# Reviewing minibinder variants against an HTH-type transcriptional regulator

An aspartate stands out among the leucines and alanines on one helix of the target, a bacterial HTH-type transcriptional regulator.

Target sequence: MIRLLDFGARTEYAIRALAHLAQRGEGAIVTVKELAEETGISVHFLYTIFDLLTRAGIVRPHRGVQRGFSLTRPADQISFYDILMAIEGPIEKHHCLLDHRAPCRAETPCAAHHLWQALREDAEQALRTVTLDQIATQNPPWLRVLEMLKG

Starting binder, 65 residues: SFKDKMTTFEEKYIYFFLVMIVQAIDNGNDYVADILIDHFMERNGMTEEEFRKLYLLVRDDYKNQ

Predicted structure:
Amino acid sequence: MIRLLDFGARTEYAIRALAHLAQRGEGAIVTVKELAEETGISVHFLYTIFDLLTRAGIVRPHRGVQRGFSLTRPADQISFYDILMAIEGPIEKHHCLLDHRAPCRAETPCAAHHLWQALREDAEQALRTVTLDQIATQNPPWLRVLEMLKG
Amino acid sequence: SFKDKMTTFEEKYIYFFLVMIVQAIDNGNDYVADILIDHFMERNGMTEEEFRKLYLLVRDDYKNQ
């Protein structure tokens, strides 16, 4: 059984927190307390996530009386792909798509290596087309997708 | 299995793209799943009902291996 996209819940939590930042408007500084209250994410986990987002240049920390975070650029200039890369890192696969036991790396490609490259590049391009602004300001189709698949 | 019946690059591409969606949903990556579903439907000119039928067939095939 192959694993193509093996991400944890961190990306989901990052998106919910960043959507709240975007909803507060350009330049807004939002405290971790407000983020925790609005998202239901623990303060500890929010700091873990926002450390990654800070290192990636997606958010900027603020010190002083109102400790919090703001976006480093407008929400329409932050793609879902940017957030995923910050949280999860590059999408990689180490075994053959068609034969799980065979290695499949760029240096030692398997028979399905080109198929995997095409799949990954297409998925990454799709993730680049969705921006934080769209996530934050829309009631997007994925709420409908969840209902569609749940039946 | 679908793997034994798939003969073209495009058939294999469609199957494994749907497997990526299965895994995104199974792992609770709902934003990833939703983005990939919308992309797949647009790329292939599918309605939601057509997508659901194909998705469930591929999911059941993949999970029964």
């Amino acid at each position: 059984m192959i694993r193509l996209l093996d991400f944890g819940a961190r990306t989901e939590y990052a998106i919910r927190a960043l959507a709240h930042l975007a909803q507060r408007g350009e330049g807004a500084i939002v405290t971790v307390k407000e983020l925790a209250e609005e998202t239901g994410i623990s303060v500890h986990f929010l700091y873990t996530i926002f450390d990654l987002l800070t290192r990636a240049g997606i958010v900027r920390p603020h010190r002083g009386v109102q400790r919090g975070f703001s976006l480093t650029r407008p929400a329409d200039q932050i793609s879902f792909y940017d957030i995923l890369m910050a949280i999860e890192g590059p999408i990689e696969k180490h075994h053959c798509l068609l034969d799980h036991r065979a290695p499949c790396r760029a240096e030692t490609p398997c028979a399905a290596h080109h198929l995997w490259q095409a799949l990954r590049e297409d998925a990454e391009q799709a993730l680049r087309t969705v921006t934080l602004d769209q996530i934050a300001t829309q009631n997007p189709p994925w709420l409908r997708v969840l209902e569609m698949l749940k039946g | 299995s679908f793997k034994d019946k798939m003969t073209t690059f495009e058939e294999k591409y469609i199957y494994f793209f749907l497997v990526m969606i299965v895994q995104a949903i199974d792992n609770g990556n709902d934003y990833v799943a939703d983005i990939l579903i919308d992309h797949f439907m647009e790329r292939n000119g599918m309605t939601e009902e057509e997508f659901r039928k194909l998705y469930l067939l591929v999911r059941d095939d993949y999970k029964n291996q």

All structures and effects on binding here are computed, with none measured.

That aspartate, Asp122, hydrogen-bonds to the binder's Tyr13 and His39 and forms a salt bridge with its Arg43. Binder helix 1 lies against target Leu4, Leu115 and Leu119, helix 2 covers target Phe80, and helix 3 meets target Met148 and Leu149. Each variant is made from and compared with the reference, the best design so far.

## 1. M20F

M20F leaves predicted affinity about the same. On binder helix 1, Met20 touches target Leu4, Leu5, Leu119 and Ala123; phenylalanine keeps these and adds Trp116. The patch seems to accept either hydrophobic side chain, and Met20 stays.

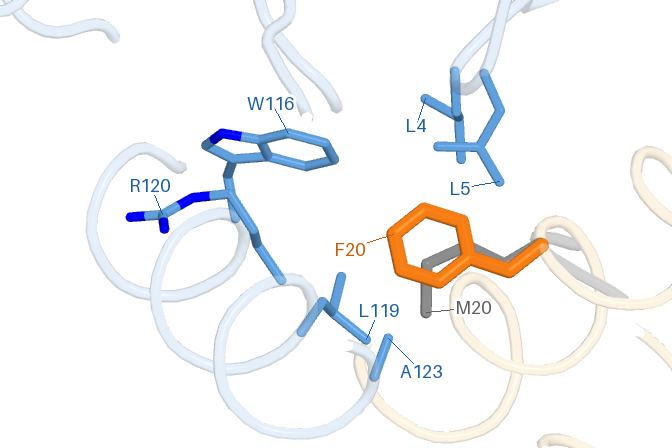
M20F, with the old side chain gray, the new one orange and target residues blue, including Leu4, Trp116 and Leu119. Each close-up shows one of several predicted models, with close polar atoms joined by dashes; only those that persist from model to model count as bonds in the text.

## 2. F17L

With F17L, predicted affinity decreases. Phe17, on binder helix 1, rests against target Leu119 and Asp122, which leucine only grazes. The ring's reach probably matters, so it is retained.

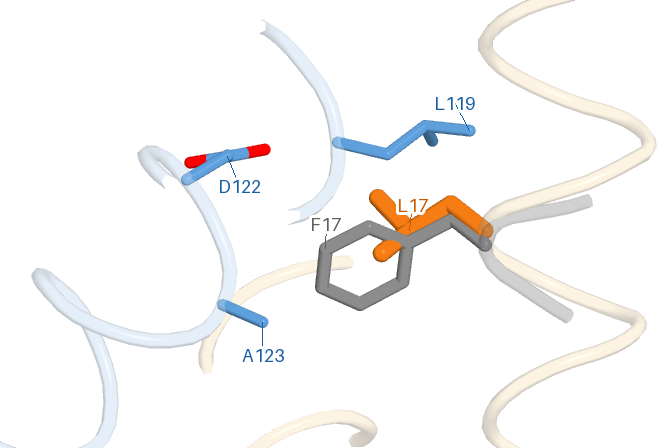
F17L beside target Leu119, Asp122 and Ala123.

## 3. N27W, L36V and Y62W

Together, N27W, L36V and Y62W decrease predicted affinity sharply. Binder Asn27 and Tyr62 hydrogen-bond to the target backbone at Leu5 and Ile2, respectively, whereas the tryptophans offer only packing. On binder helix 2, Val36 loses leucine's contact with target Ala123. Any of these losses could contribute, and the set is dropped.

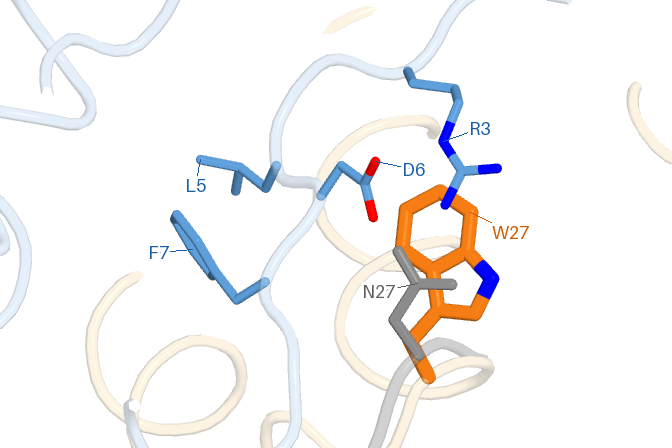
N27W with target Arg3, Leu5, Asp6 and Phe7.

## 4. Y31V

Predicted affinity holds steady with Y31V. Early in binder helix 2, Tyr31 contacts target Glu12, Ile15, Phe80 and Ile135, and valine keeps only the last two. The ring appears dispensable here, but the reference is unchanged.

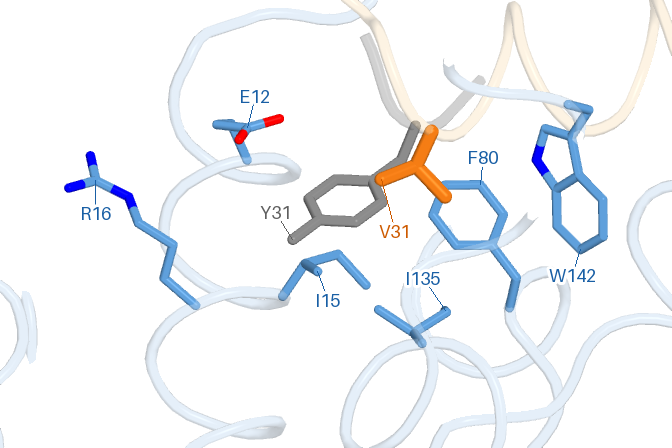
Y31V among target Glu12, Ile15, Phe80 and Ile135.

## 5. F16L, R43H and E48F

Combining F16L, R43H and E48F makes little difference to predicted affinity. Binder position 16 loses target Leu97 and Leu98, and the salt bridges from positions 43 and 48 to target Asp122 and Arg144 disappear. The new Phe48 lies against target Trp142, Val145, Met148 and Leu149, which may compensate. None is kept.

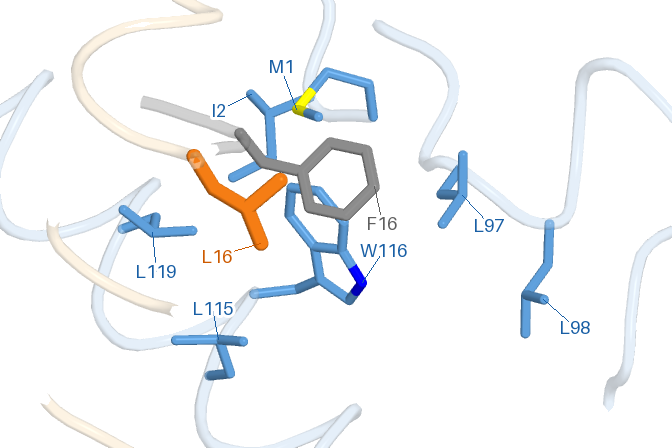
F16L near target Leu97, Leu98, Leu115 and Leu119.

## 6. M20P

M20P brings a large decrease in predicted affinity. The binder cannot be placed reliably, so its new contacts are unknown. Proline lacks the amide hydrogen a helix needs, and probably distorts helix 1 while removing methionine's packing. Met20 remains.

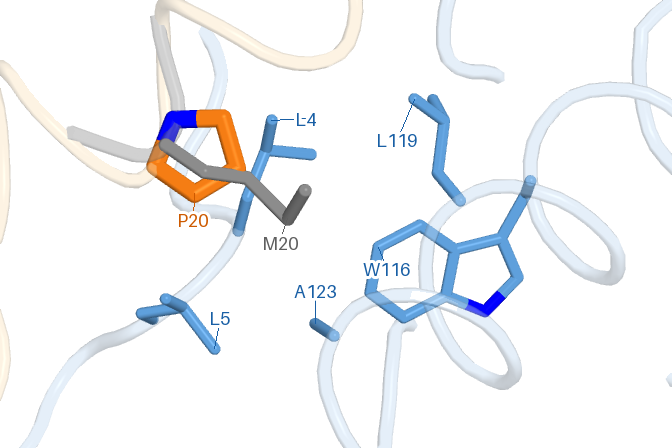
M20P laid onto the reference pose, near target Leu4, Leu5, Leu119 and Ala123.

## 7. L36A

Predicted affinity decreases with L36A. Leu36 reaches from binder helix 2 to target Ala123, while alanine makes no lasting contact. Such a small target residue likely needs a longer partner to close the gap, and Leu36 stays.

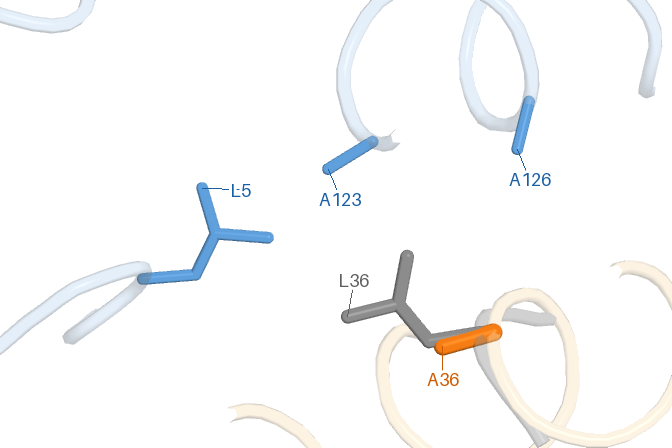
L36A facing target Leu5, Ala123 and Ala126.

## 8. Y31I

Y31I increases predicted affinity and becomes the reference. Of tyrosine's four target partners, isoleucine keeps only Phe80, so its own contacts do not explain the gain. Elsewhere, binder Phe9 picks up target His114 and binder Phe51 picks up target Val145, perhaps reflecting a small shift in fit.

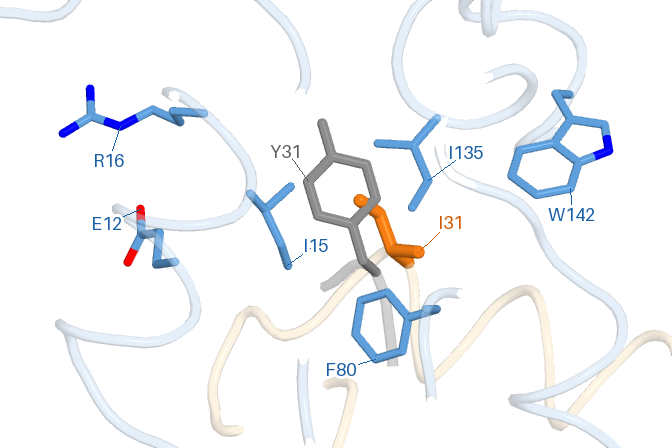
Y31I with target Glu12, Ile15, Phe80 and Ile135.

## 9. Y55Q

Under Y55Q, predicted affinity decreases steeply. Tyr55 on binder helix 3 leans on target Leu149, but glutamine finds no stable partner, and other binder contacts with target Val145 and Leu146 vanish too. The ring may help seat the binder on this hydrophobic stretch, and it is kept.

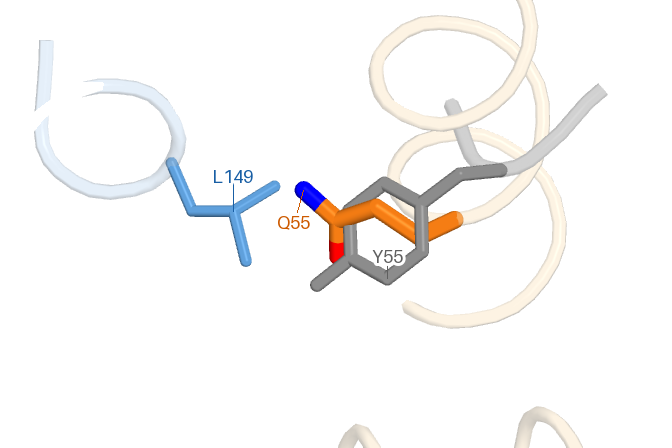
Y55Q opposite target Leu149.

## 10. D34Q

D34Q has no clear effect on predicted affinity. On binder helix 2, glutamine preserves aspartate's contact with target Trp142 and adds a hydrogen bond to its backbone. That bond may merely replace one to water. Asp34 stays.

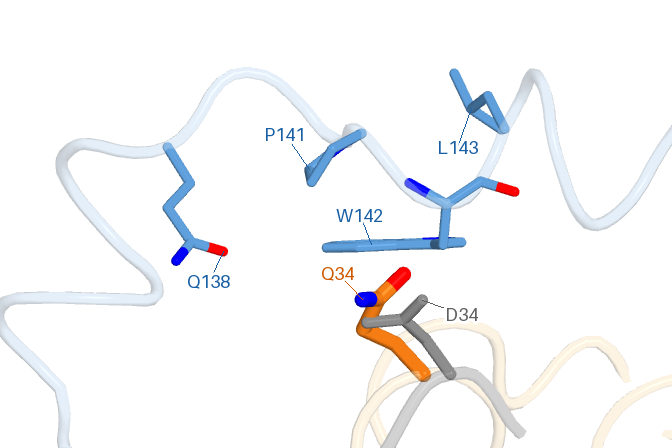
D34Q beside target Pro141, Trp142 and Leu143.

## 11. D34L

Predicted affinity is also level with D34L. Leucine still touches target Trp142, although binder Glu48 loses its salt bridge to target Arg144. Position 34 seems to tolerate charged, polar and hydrophobic side chains alike, and the reference stands.

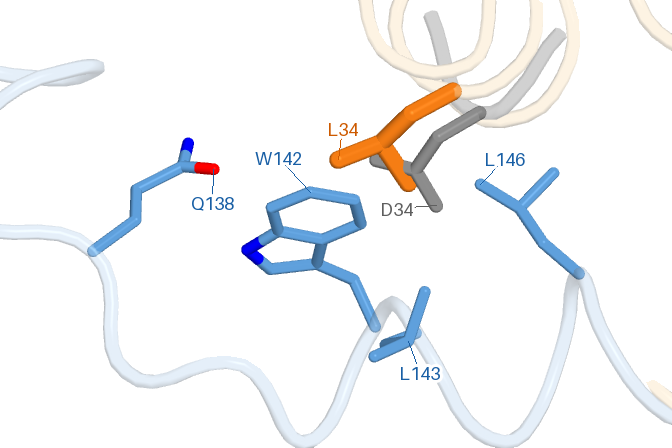
D34L beside target Trp142, Leu143 and Leu146.

## 12. I35L, L36W and R43I

The helix 2 mutations I35L, L36W and R43I greatly decrease predicted affinity. Binder position 35 loses target Ala126, and Ile43 cannot replace the salt bridge to target Asp122. Binder Trp36 adds target Leu5, Ile91 and Leu127, but its bulk may strain the fit. The effects cannot be separated, and all three are discarded.

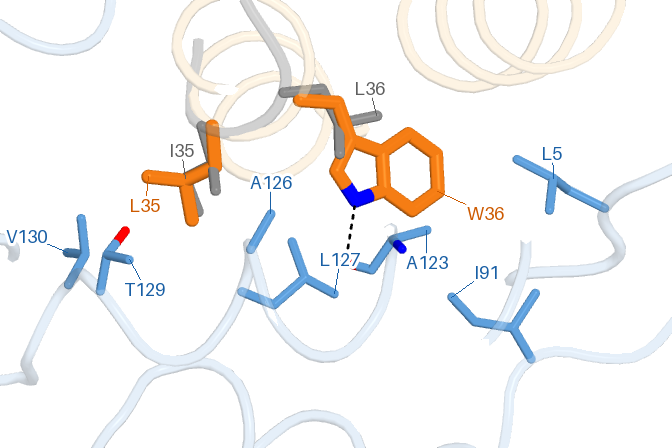
I35L and L36W among target Ile91, Ala123, Ala126, Leu127 and Val130.

## 13. Y55H

Y55H decreases predicted affinity. Histidine maintains tyrosine's contact with target Leu149, while binder Phe51 loses target Val145. The penalty is milder than glutamine's, suggesting that a smaller, more polar ring partly substitutes. Tyr55 stays.

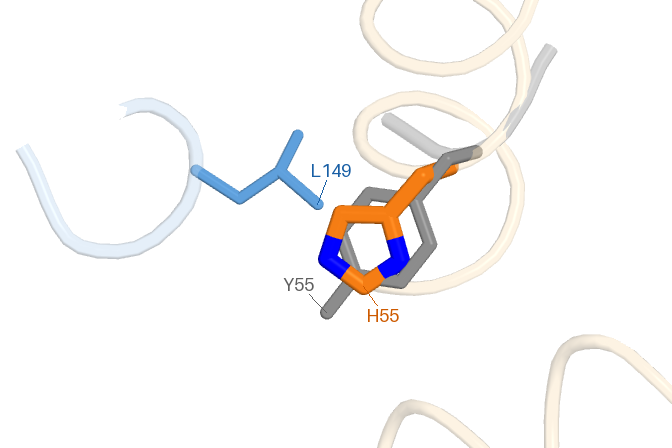
Y55H opposite target Leu149.

## 14. M20S, F51K and Y62V

With M20S, F51K and Y62V, predicted affinity decreases drastically, and no trustworthy bound arrangement emerges. In the reference, binder Met20 covers target Leu4, Leu119 and Ala123, Phe51 meets target Val145 and Leu149, and Tyr62 touches target Met1. Shrinking or charging these side chains plausibly undermines several hydrophobic patches at once. None is adopted.

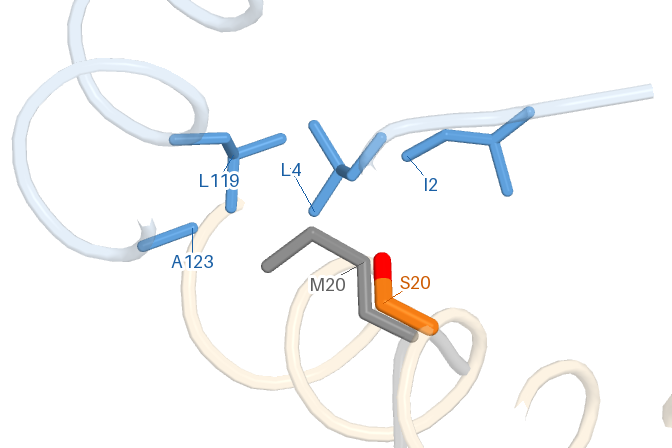
M20S with target Ile2, Leu4, Leu119 and Ala123.

## 15. V32M

Predicted affinity increases with V32M, which joins Ile31 in the reference. On binder helix 2, methionine keeps valine's contacts with target Phe7 and Phe80 and extends to Leu127. Its longer, flexible chain probably fills this hydrophobic pocket more completely.

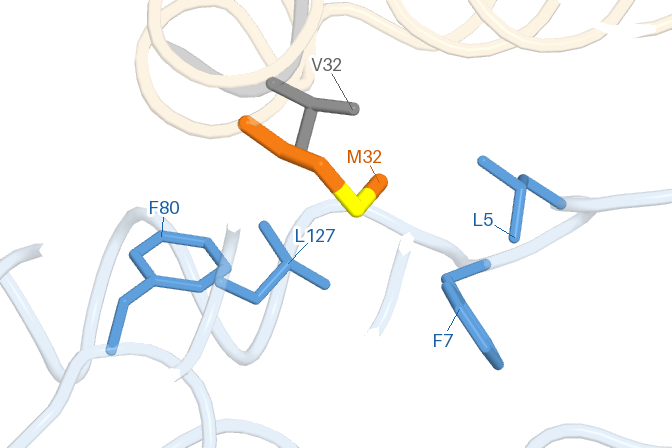
V32M among target Leu5, Phe7, Phe80 and Leu127.

## 16. I31M

I31M leaves predicted affinity essentially unchanged. In the current reference, binder Ile31 contacts target Glu12, Ile15, Phe80 and Ile135. Methionine adds target Trp142 without evident benefit, and both residues hydrogen-bond to Glu12 through their backbone. Ile31 is carried forward.

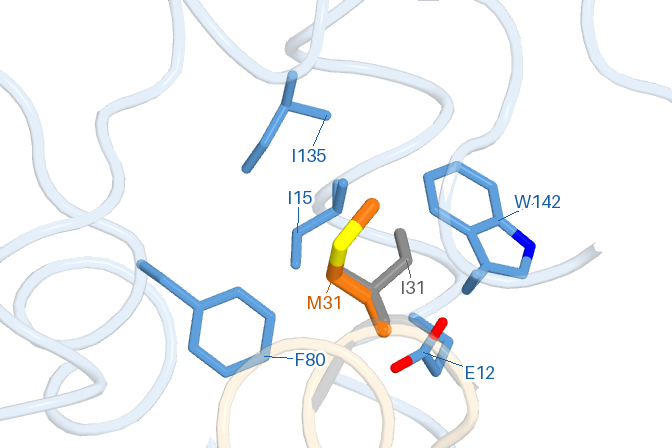
I31M with target Glu12, Ile15, Phe80, Ile135 and Trp142.

## 17. M6L, D30F and I31Y

M6L, D30F and I31Y together increase predicted affinity, and all are kept. Binder position 6, in a loop, has no persistent target contact before or after. On helix 2, Phe30 trades aspartate's contact with target Leu146 and salt bridge to Lys150 for packing against Glu12, Trp142 and Val145. Binder Tyr31 leaves target Phe80 and gains Pro140, Pro141 and Trp142. The two rings may jointly bury that tryptophan, but no mutation can be credited alone.

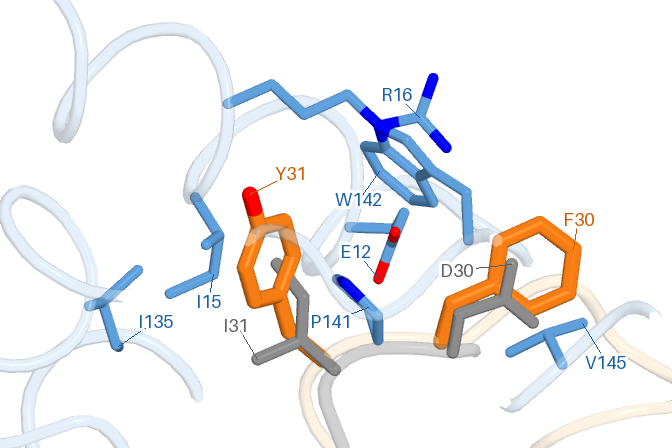
I31Y and D30F near target Glu12, Pro141, Trp142 and Val145.

## The best design and what the target wants

Variant 17 is the best overall, with predicted affinity far above the start. Its net mutations are M6L, D30F and V32M, since position 31 returns to tyrosine.

Final sequence: SFKDKLTTFEEKYIYFFLVMIVQAIDNGNFYMADILIDHFMERNGMTEEEFRKLYLLVRDDYKNQ

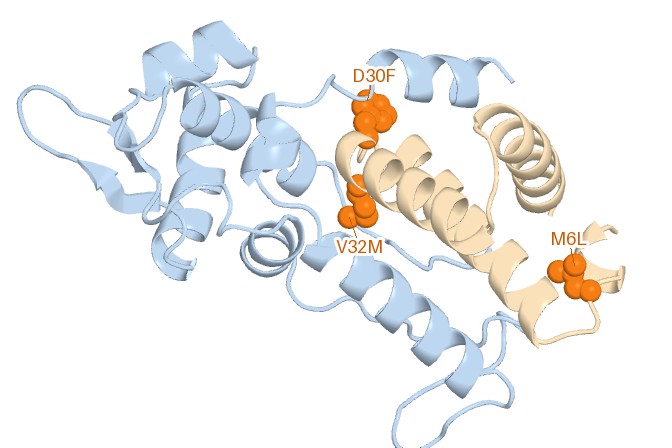
The whole final complex, with the target pale blue, the binder pale orange and side chains that differ from the start as orange spheres.

The predictions favor a broad hydrophobic face across the binder's three helices. Single mutations support phenylalanine at 17 against target Leu119, methionine or phenylalanine at 20, methionine at 32 beside target Phe7 and Phe80, leucine at 36 over target Ala123, and tyrosine at 55 near target Met148 and Leu149. Binder Phe30 and Tyr31 are favored as part of a combination; in the starting background, isoleucine does better at 31. Position 34 is permissive.

The best model also retains binder Tyr13, His39 and Arg43 around target Asp122, and hydrogen bonds from binder Gln23, Asn27 and Tyr62 to the target's N-terminal backbone, although none of these is tested alone. The predictions argue against proline at 20, smaller side chains at 17 or 36, and more polar ones at 55. Extra contacts do not by themselves ensure higher predicted affinity.